# Editing a helical minibinder against a GlcG/HbpS family protein

A lone tyrosine supplied the only aromatic ring in the binding site of the target, a GlcG/HbpS family heme-binding protein from Gammaproteobacteria. It lay among largely nonpolar strands, beside a helix rich in alanine.

Target sequence: MTKSIATASINRETAVALIDAALAAARAIGIPAAVAVVDATGNLRAFERTDDAPFLTVDVAIDKAWSSASFGFPTHVWNDYVTNDPKVAPLAYRPRMVAVGGGYPILEDGKLIGGIGISGGNYQQDQGKRPAAPPLL

Starting 70-residue binder: SMTAKEKRYEAARKKVEKAVEKFKKKKEEGKLTDDNKIEAFEQLVALAAAYVEGGLDLEDFKKEFFEDLQ

Predicted starting complex, target first:
């Protein structure tokens, strides 16, 4: 009987292609964005950020990728779980366990190979020192 | 008949078509908000992830959908 299990992680080429697709979407829509891909062990594999995305989006995108890869389901599903079950809600306070939509597991043939996370919004209306609208995440 | 990969692609494609139509309609009406942009962005990224699961070409994904958003 073996003492280990095999795992597979997203390769560099696919992670970069996903990042490129997400950035093209952000450009076409006209939204600033940070986009992160983690591998099956939650380690950062690829990352890009548009020039106008505020720096808070960096860790948020990375943690969304991490959270969705860890749970194997999207972070908006995690948000629903946390919101509707008081026994689970305290887990949302754990570092990196992001309960905000924008994280998605990456699967190949039904097996988890990583996660992608996106964070962004139009922060140009928020001048940082006065609230005009909440930042979008 | 359709493979499991093709079924996952088709399901994801339908979601994106709805999101793109919603985005275009709001843009044409002058009602586009940051929330509408975030929703469209999230749906396009979810589709890109579904392309990986389905074993489909991400370059074809970009060509198919982003020419429609121009």
């Amino acid at each position: 009987m073996t003492k280990s299990i095999a795992t597979a992680s997203i390769n560099r080429e696919t992670a970069v292609a996903l990042i490129d697709a997400a950035l093209a979407a952000a450009r076409a829509i006209g939204i600033p964005a940070a986009v992160a891909v983690v591998d099956a062990t939650g380690n950062l594999r690829a990352f890009e950020r548009t020039d106008d995305a505020p720096f808070l989006t960096v860790d948020v995108a990375i943690d969304k990728a991490w959270s969705s890869a860890s749970f194997g389901f999207p972070t908006h599903v995690w948000n629903d779980y946390v919101t509707n079950d008081p026994k689970v809600a305290p887990l949302a306070y754990r570092p990196r366990m992001v309960a905000v939509g924008g994280g998605y597991p990456i699967l190949e043939d039904g097996k988890l190979i990583g996660g992608i996370g996106i964070s962004g919004g139009n922060y140009q209306q928020d001048q940082g020192k006065r609230p005009a609208a909440p930042p979008l995440l | 008949s359709m493979t499991a990969k093709e079924k996952r692609y088709e399901a994801a494609r339908k979601k994106v078509e709805k999101a793109v139509e919603k985005f275009k309609k709001k843009k044409e009406e002058g009602k586009l908000t940051d929330d509408n942009k975030i929703e469209a962005f999230e749906q396009l990224v979810a589709l890109a992830a579904a392309y990986v699961e389905g074993g489909l070409d991400l370059e074809d994904f970009k060509k198919e959908f982003f020419e429609d958003l121009q």

Nothing was measured: the structures were predicted, and every effect on binding was a computational judgment of the modelled interface.

The binder's second helix ran across the site, placing Phe41 between the target's helix and strands and Val45 against the target's tyrosine, Tyr104. Binder helix 3 followed the target's alanines. Each mutant was compared with the baseline, the best design up to that point.

## Mutant 1: p.Lys37Asp and p.Phe61Thr

Predicted affinity fell sharply with p.Lys37Asp and p.Phe61Thr. Binder Lys37 in helix 2 had rested against target Ile29 and Ile31, and binder Phe61 in helix 3 against target Ala21. The mutant could not be placed reliably, perhaps because shorter, polar side chains covered these nonpolar surfaces poorly. The baseline stood.

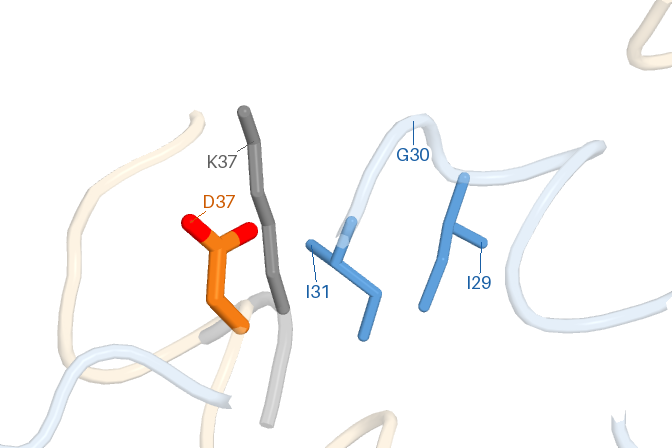
The p.Lys37Asp edit near target Ile29, Gly30 and Ile31, with the old side chain gray, the new one orange and target residues blue. These views use one predicted model apiece and draw its polar contacts as dashes; some don't hold up in repeat predictions, and the text doesn't count them.

## Mutant 2: p.Val45Asp and p.Ala46Val

The helix 2 edits p.Val45Asp and p.Ala46Val were predicted to be highly deleterious and were dropped. Binder Val45 had nestled among target Ala22, Tyr104, Ile116 and Ile118, with binder Ala46 also meeting the tyrosine. No dependable complex emerged. Burying a carboxylate among hydrophobic groups is costly, making aspartate the likelier cause.

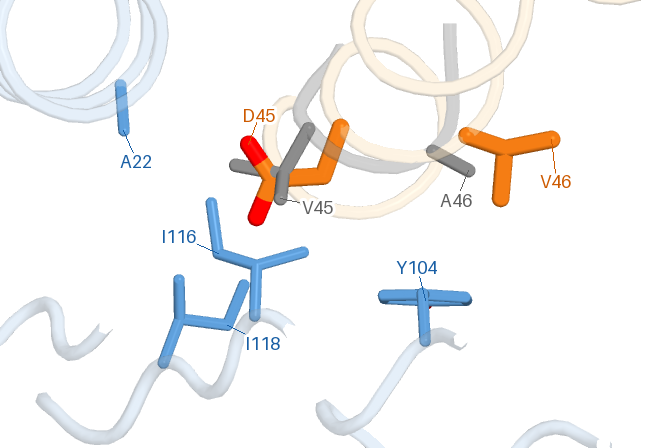
The p.Val45Asp and p.Ala46Val edits, overlaid on the baseline pose near target Ala22, Tyr104, Ile116 and Ile118.

## Mutant 3: p.Asp34Ala, p.Phe41Met and p.Glu42Val

Together, p.Asp34Ala, p.Phe41Met and p.Glu42Val were expected to hurt badly, and none was kept. In binder helix 2, Phe41 had filled a hollow lined by target Ala22, Ala25, Ala26, Ile31, Ala33 and Ile118. Binder Glu42 had met target Gly102 and Ile118, while binder Asp34 only grazed target Asn122. The mutant's placement was uncertain; flexible methionine may have replaced the broad ring poorly.

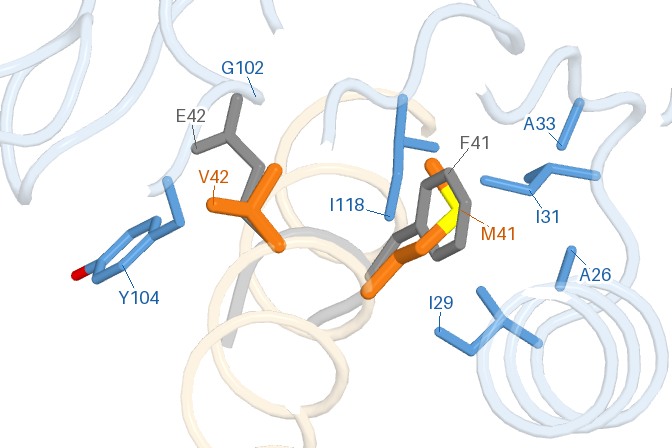
The p.Phe41Met and p.Glu42Val edits near target Ile31, Gly102, Tyr104 and Ile118.

## Mutant 4: p.Phe41Met and p.Glu53Tyr

Pairing p.Phe41Met with p.Glu53Tyr was predicted to weaken binding greatly, so the baseline remained. Binder Glu53, late in helix 2, had lain against target Leu107 and shared a backbone-to-backbone hydrogen bond with it. No reliable arrangement was found. Suspicion again fell on the missing phenyl ring, although methionine was never tested alone.

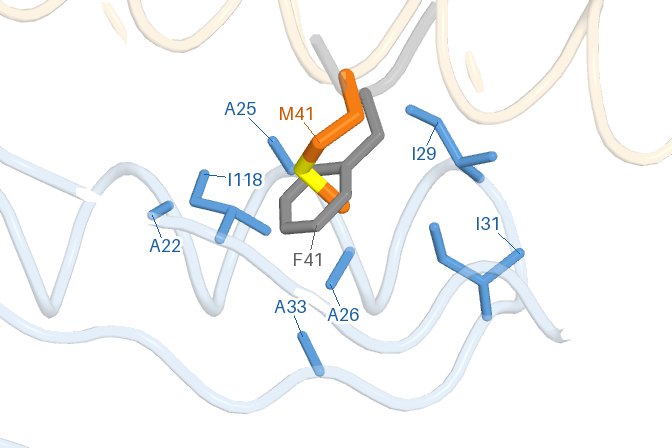
The p.Phe41Met edit among target Ala22, Ala25, Ala26, Ile31 and Ile118.

## Mutant 5: p.Lys37Asn and p.Ala46Tyr

The predicted effect of p.Lys37Asn with p.Ala46Tyr was strongly negative, and both were discarded. The new contacts could not be established. Asparagine lacked the long carbon chain that binder Lys37 had laid against target Ile29 and Ile31, and a ring replacing binder Ala46 may have crowded target Tyr104.

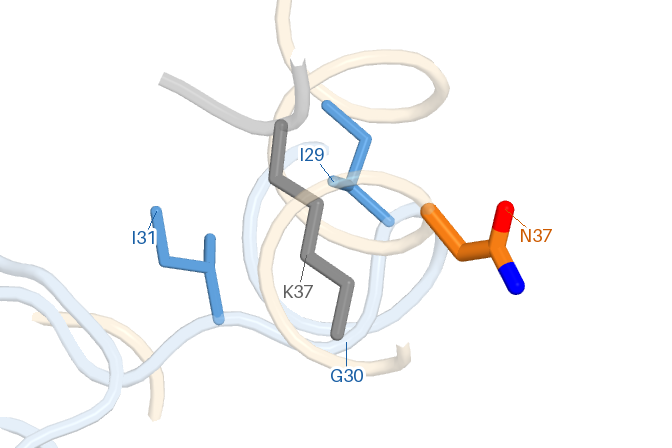
The p.Lys37Asn edit, superimposed on the baseline pose beside target Ile29, Gly30 and Ile31.

## Mutant 6: p.Phe41Tyr and p.Ala49Lys

With p.Phe41Tyr and p.Ala49Lys, predicted affinity fell steeply. Binder Ala49 in helix 2 had only brushed target Leu18, Pro105 and Ile116. Lysine brought bulk and charge toward that patch, while tyrosine added a hydroxyl to the ring in the nonpolar hollow. Either could explain the lack of a convincing complex, and neither was retained.

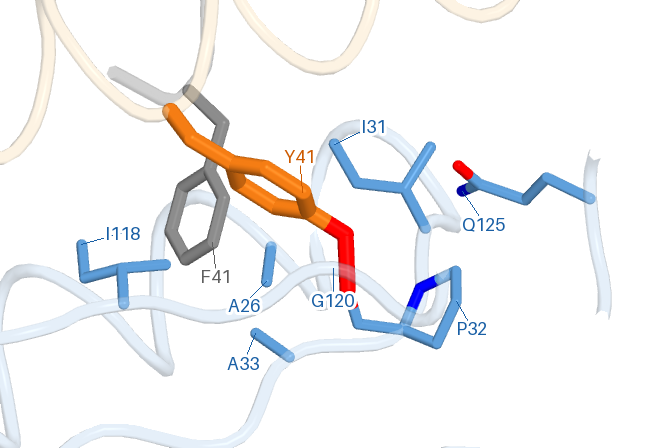
The p.Phe41Tyr edit near target Ala26, Ile31, Ala33, Ile118 and Gln125.

## Mutant 7: p.Phe23Trp, p.Glu53Tyr and p.Leu58Ala

The set p.Phe23Trp, p.Glu53Tyr and p.Leu58Ala was predicted to be severely deleterious and was rejected. Binder Phe23 in helix 1 had touched target Ile29, binder Glu53 had met target Leu107, and binder Leu58 in helix 3 had covered target Ala17 and Leu18. With separate patches altered and no trustworthy placement, the cause remained unresolved.

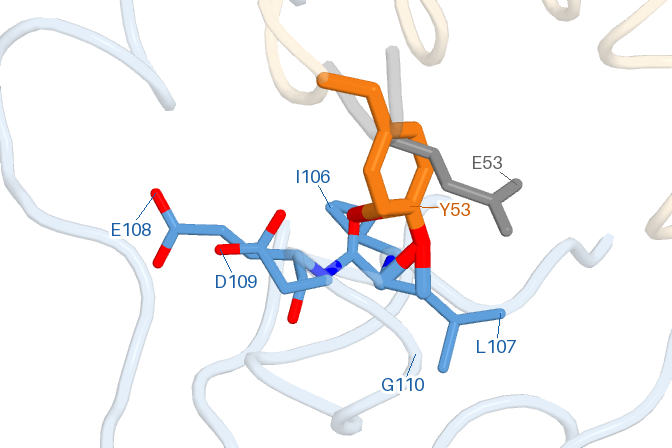
The p.Glu53Tyr edit beside target Ile106, Leu107, Glu108 and Asp109.

## Mutant 8: p.Glu53Ala and p.Leu58Tyr

Combining p.Glu53Ala and p.Leu58Tyr was expected to hurt greatly, leaving the baseline unchanged. The binder's position became uncertain. Alanine could in principle have preserved the backbone bond to target Leu107, so lost side-chain contact there, or an oversized ring against target Ala17 and Leu18, seemed more plausible.

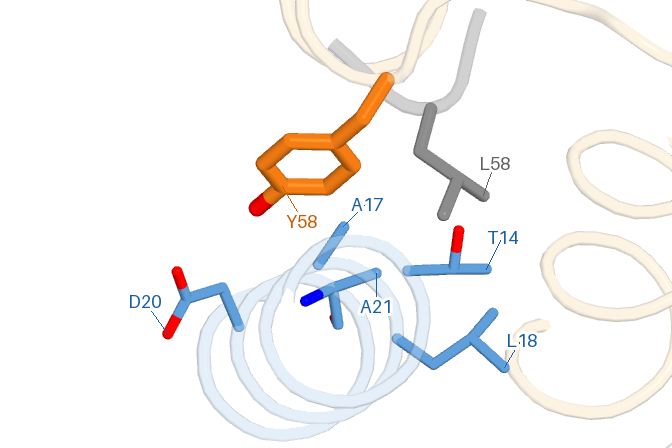
The p.Leu58Tyr edit near target Thr14, Ala17, Leu18 and Ala21.

## Mutant 9: p.Lys37His and p.Glu42Ser

The edits p.Lys37His and p.Glu42Ser were predicted to weaken binding markedly and were set aside. Binder His37 still met target Ile29 and Ile31. Binder Ser42 touched target Tyr104 and made a backbone hydrogen bond to it, but lacked glutamate's contacts with target Gly102 and Ile118. Binder Phe41 and Phe66 also lost target Ala22 and Ala21, respectively, suggesting a looser fit.

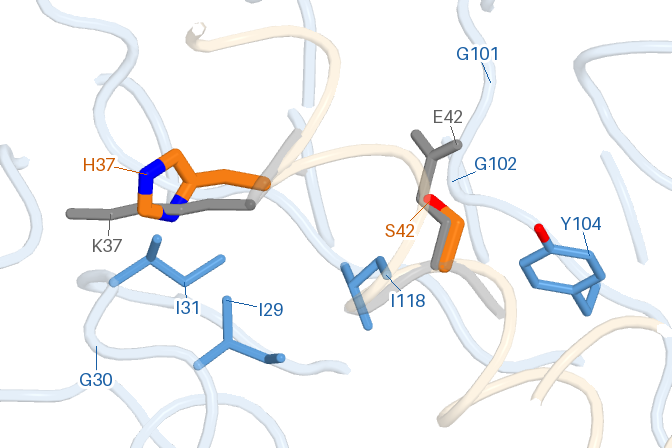
The p.Glu42Ser and p.Lys37His edits with target Ile29, Ile31, Gly102, Tyr104 and Ile118.

## Mutant 10: p.Ala40Thr and p.Lys62Tyr

Predicted affinity rose sharply with p.Ala40Thr and p.Lys62Tyr, and this mutant became the baseline. Binder Thr40 in helix 2 kept alanine's contact with target Ile29, which binder Phe41 now reached and binder Leu44 left. In helix 3, Tyr62 leaned on target Ala24, whereas lysine had met target Ala21. Threonine's extra bulk may have improved the fit around the isoleucine, but neither edit was isolated.

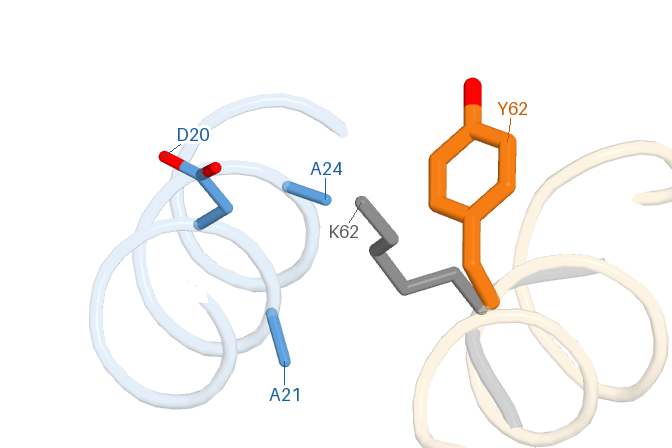
The p.Lys62Tyr edit beside target Asp20, Ala21 and Ala24.

## Mutant 11: p.Ala49Trp and p.Leu58Val

For p.Ala49Trp with p.Leu58Val, the predicted effect was strongly negative, and neither was adopted. Binder Ala49 had lightly touched target Leu18 and Pro105, perhaps leaving too little room for tryptophan. Valine also shortened the side chain facing target Ala17 and Leu18. No reliable structure was available to test either explanation.

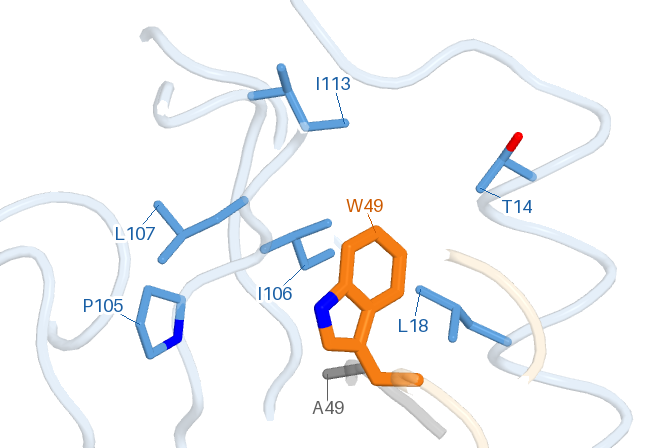
The p.Ala49Trp edit near target Leu18, Pro105, Ile106 and Leu107.

## Mutant 12: p.Val45Ile, p.Ala49Gln and p.Leu69Ile

Introducing p.Val45Ile, p.Ala49Gln and p.Leu69Ile was expected to hurt severely, so the baseline held. Binder Val45 had sat against the target's strands, and binder Leu69 in helix 3 against target Ala28; the new contacts were indeterminate. Like lysine and tryptophan before it, glutamine enlarged binder position 49, consistent with limited space there.

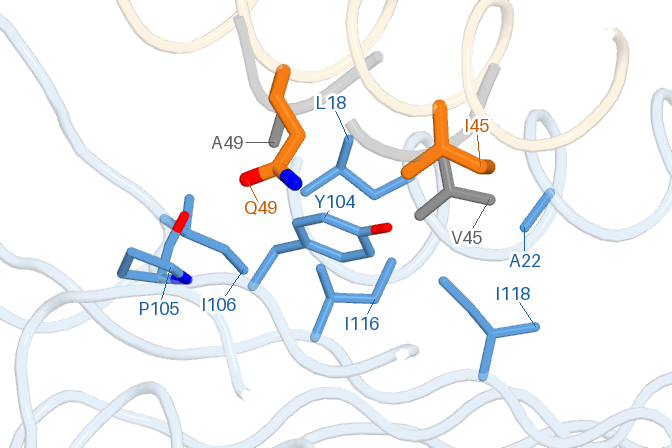
The p.Val45Ile and p.Ala49Gln edits among target Leu18, Tyr104, Pro105, Ile116 and Ile118.

## Mutant 13: p.Glu42Tyr and p.Val52Tyr

The helix 2 edits p.Glu42Tyr and p.Val52Tyr were predicted to be highly deleterious and were not kept. Binder Tyr42 retained target Gly102 and Ile118, reached Gly101, and hydrogen-bonded to target Lys64 and the Leu137 backbone. Binder Tyr52 exchanged target Leu18 for Ile113. Meanwhile, target Tyr104 lost its backbone hydrogen bond with binder position 42 and its contact with binder Val45, losses that may have outweighed the additions.

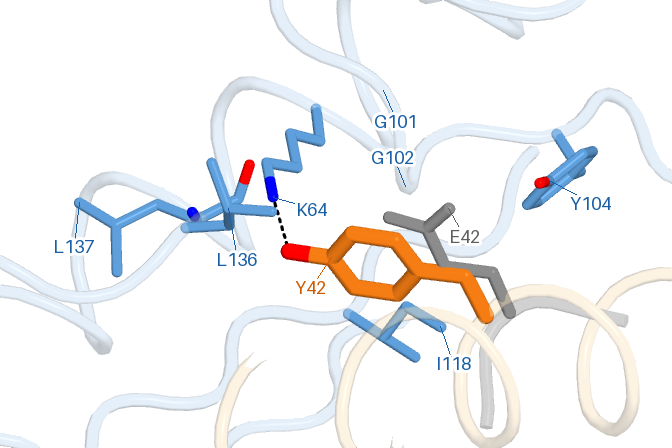
The p.Glu42Tyr edit with target Lys64, Gly102, Tyr104, Ile118 and Leu137.

## Mutant 14: p.Phe66Tyr and p.Asp68Glu

The helix 3 edits p.Phe66Tyr and p.Asp68Glu were expected to help, and both entered the baseline. Binder Phe66 had covered target Ala24, Ala25 and Ala28, yet tyrosine made no persistent contact. Neither acid at binder position 68 engaged the target consistently. The contacts did not explain the gain.

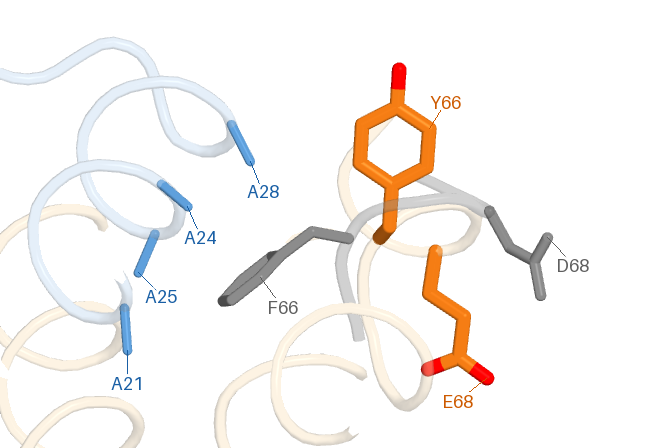
The p.Phe66Tyr and p.Asp68Glu edits with target Ala21, Ala24, Ala25 and Ala28.

## Mutant 15: p.Arg13Lys, p.Gly54Ile and p.Tyr62Lys

Together, p.Arg13Lys, p.Gly54Ile and p.Tyr62Lys were predicted to strengthen binding and were carried forward. Restored binder Lys62 stretched along target Asp20, Ala21 and Ala24, where tyrosine had met only Ala24. Binder positions 13 in helix 1 and 54 in helix 2 had no lasting target contact before or after. Lysine may have suited the nearby acid, or replacing glycine may have steadied helix 2.

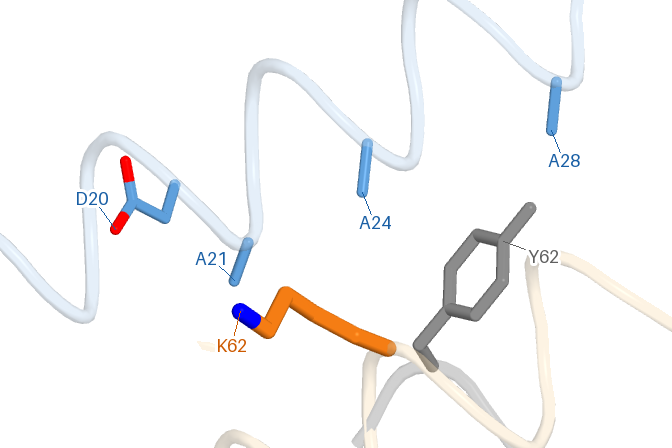
The p.Tyr62Lys edit beside target Asp20, Ala21, Ala24 and Ala28.

## Mutant 16: p.Val52Ala and p.Glu53Met

Predicted affinity fell heavily with p.Val52Ala and p.Glu53Met, which were discarded. Binder Val52 had fitted against target Thr14, Leu18 and Ile106; alanine merely skimmed Leu18. Binder Met53 spread beyond target Leu107 to Ile106, Glu108 and Ile113. Target Asp20 gained a salt bridge with binder Lys62, but also a like-charged neighbour in binder Glu59. Hydrogen bonds to target Gly30 and Tyr104 vanished, as did binder Val45's contact with that tyrosine, suggesting that helix 2 had shifted.

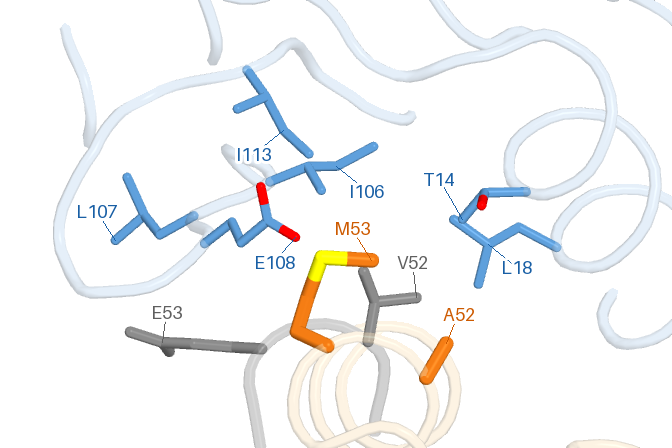
The p.Glu53Met and p.Val52Ala edits near target Thr14, Leu18, Ile106 and Leu107.

## Mutant 17: p.Phe23Gly and p.Phe61Met

The pair p.Phe23Gly and p.Phe61Met was predicted to be roughly neutral, and the baseline stayed. Binder Gly23 gave up target Ile29, and binder Met61 scarcely reached target Ala21. Contacts with target Gly30 and Ile106 also lapsed. Binder Leu58 newly touched target Ala21 and binder Tyr66 hydrogen-bonded to its backbone, possibly compensating.

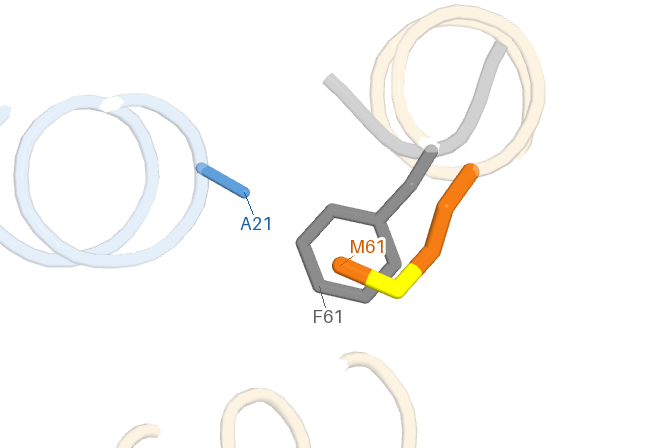
The p.Phe61Met edit beside target Ala21.

## Mutant 18: p.Val45Ile and p.Glu53Tyr

The predicted effect of p.Val45Ile with p.Glu53Tyr was negative, and neither was kept. Binder Ile45 still met target Ala22, Tyr104, Ile116 and Ile118, and binder Tyr53 still met target Leu107. Unchanged partners offered no clear explanation, although isoleucine may have overfilled a space suited to valine.

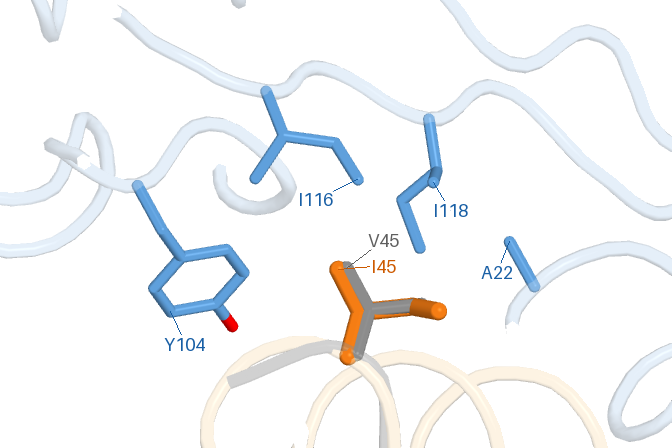
The p.Val45Ile edit among target Ala22, Tyr104, Ile116 and Ile118.

## The resulting design

Mutant 15 was the best overall, with a confidently modelled interface and predicted binding far stronger than at the start. Its net edits were p.Arg13Lys, p.Ala40Thr, p.Gly54Ile, p.Phe66Tyr and p.Asp68Glu.

Final sequence: SMTAKEKRYEAAKKKVEKAVEKFKKKKEEGKLTDDNKIETFEQLVALAAAYVEIGLDLEDFKKEFYEELQ

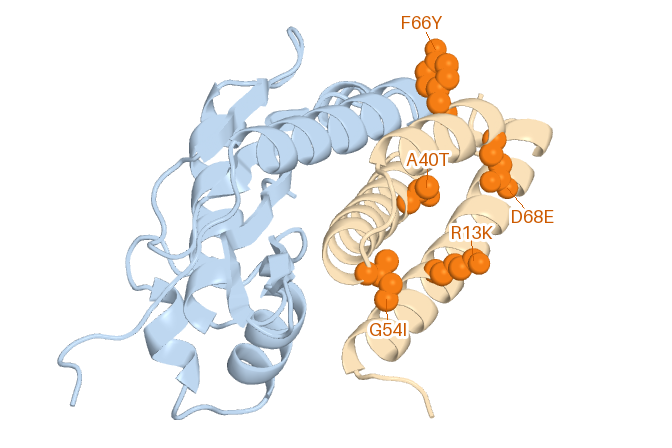
The whole final complex, with the target pale blue, the binder pale orange and side chains differing from the start as orange spheres.

## What the predictions favored

The predictions favored a closely fitted, mostly nonpolar face on binder helix 2: phenylalanine at 41 in the hollow between target helix and strands, valine at 45 against target Tyr104, and valine at 52 against target Leu18 and Ile106. Around these, they favored keeping the binder's long Lys37, Glu42 and Glu53, its small Ala46 and Ala49, and its aliphatic Leu58. Binder Thr40 and Lys62 suited the best design, while the rings at 23 and 61 appeared more dispensable.

Because edits always came in groups, these preferences remained inferences. The predictions argued against putting charge in the nonpolar centre, replacing the phenyl ring at binder position 41, shortening 37, resizing 52 or 58, and enlarging 45, 46 or 49. They also disfavored gaining peripheral contacts at the expense of those with target Tyr104.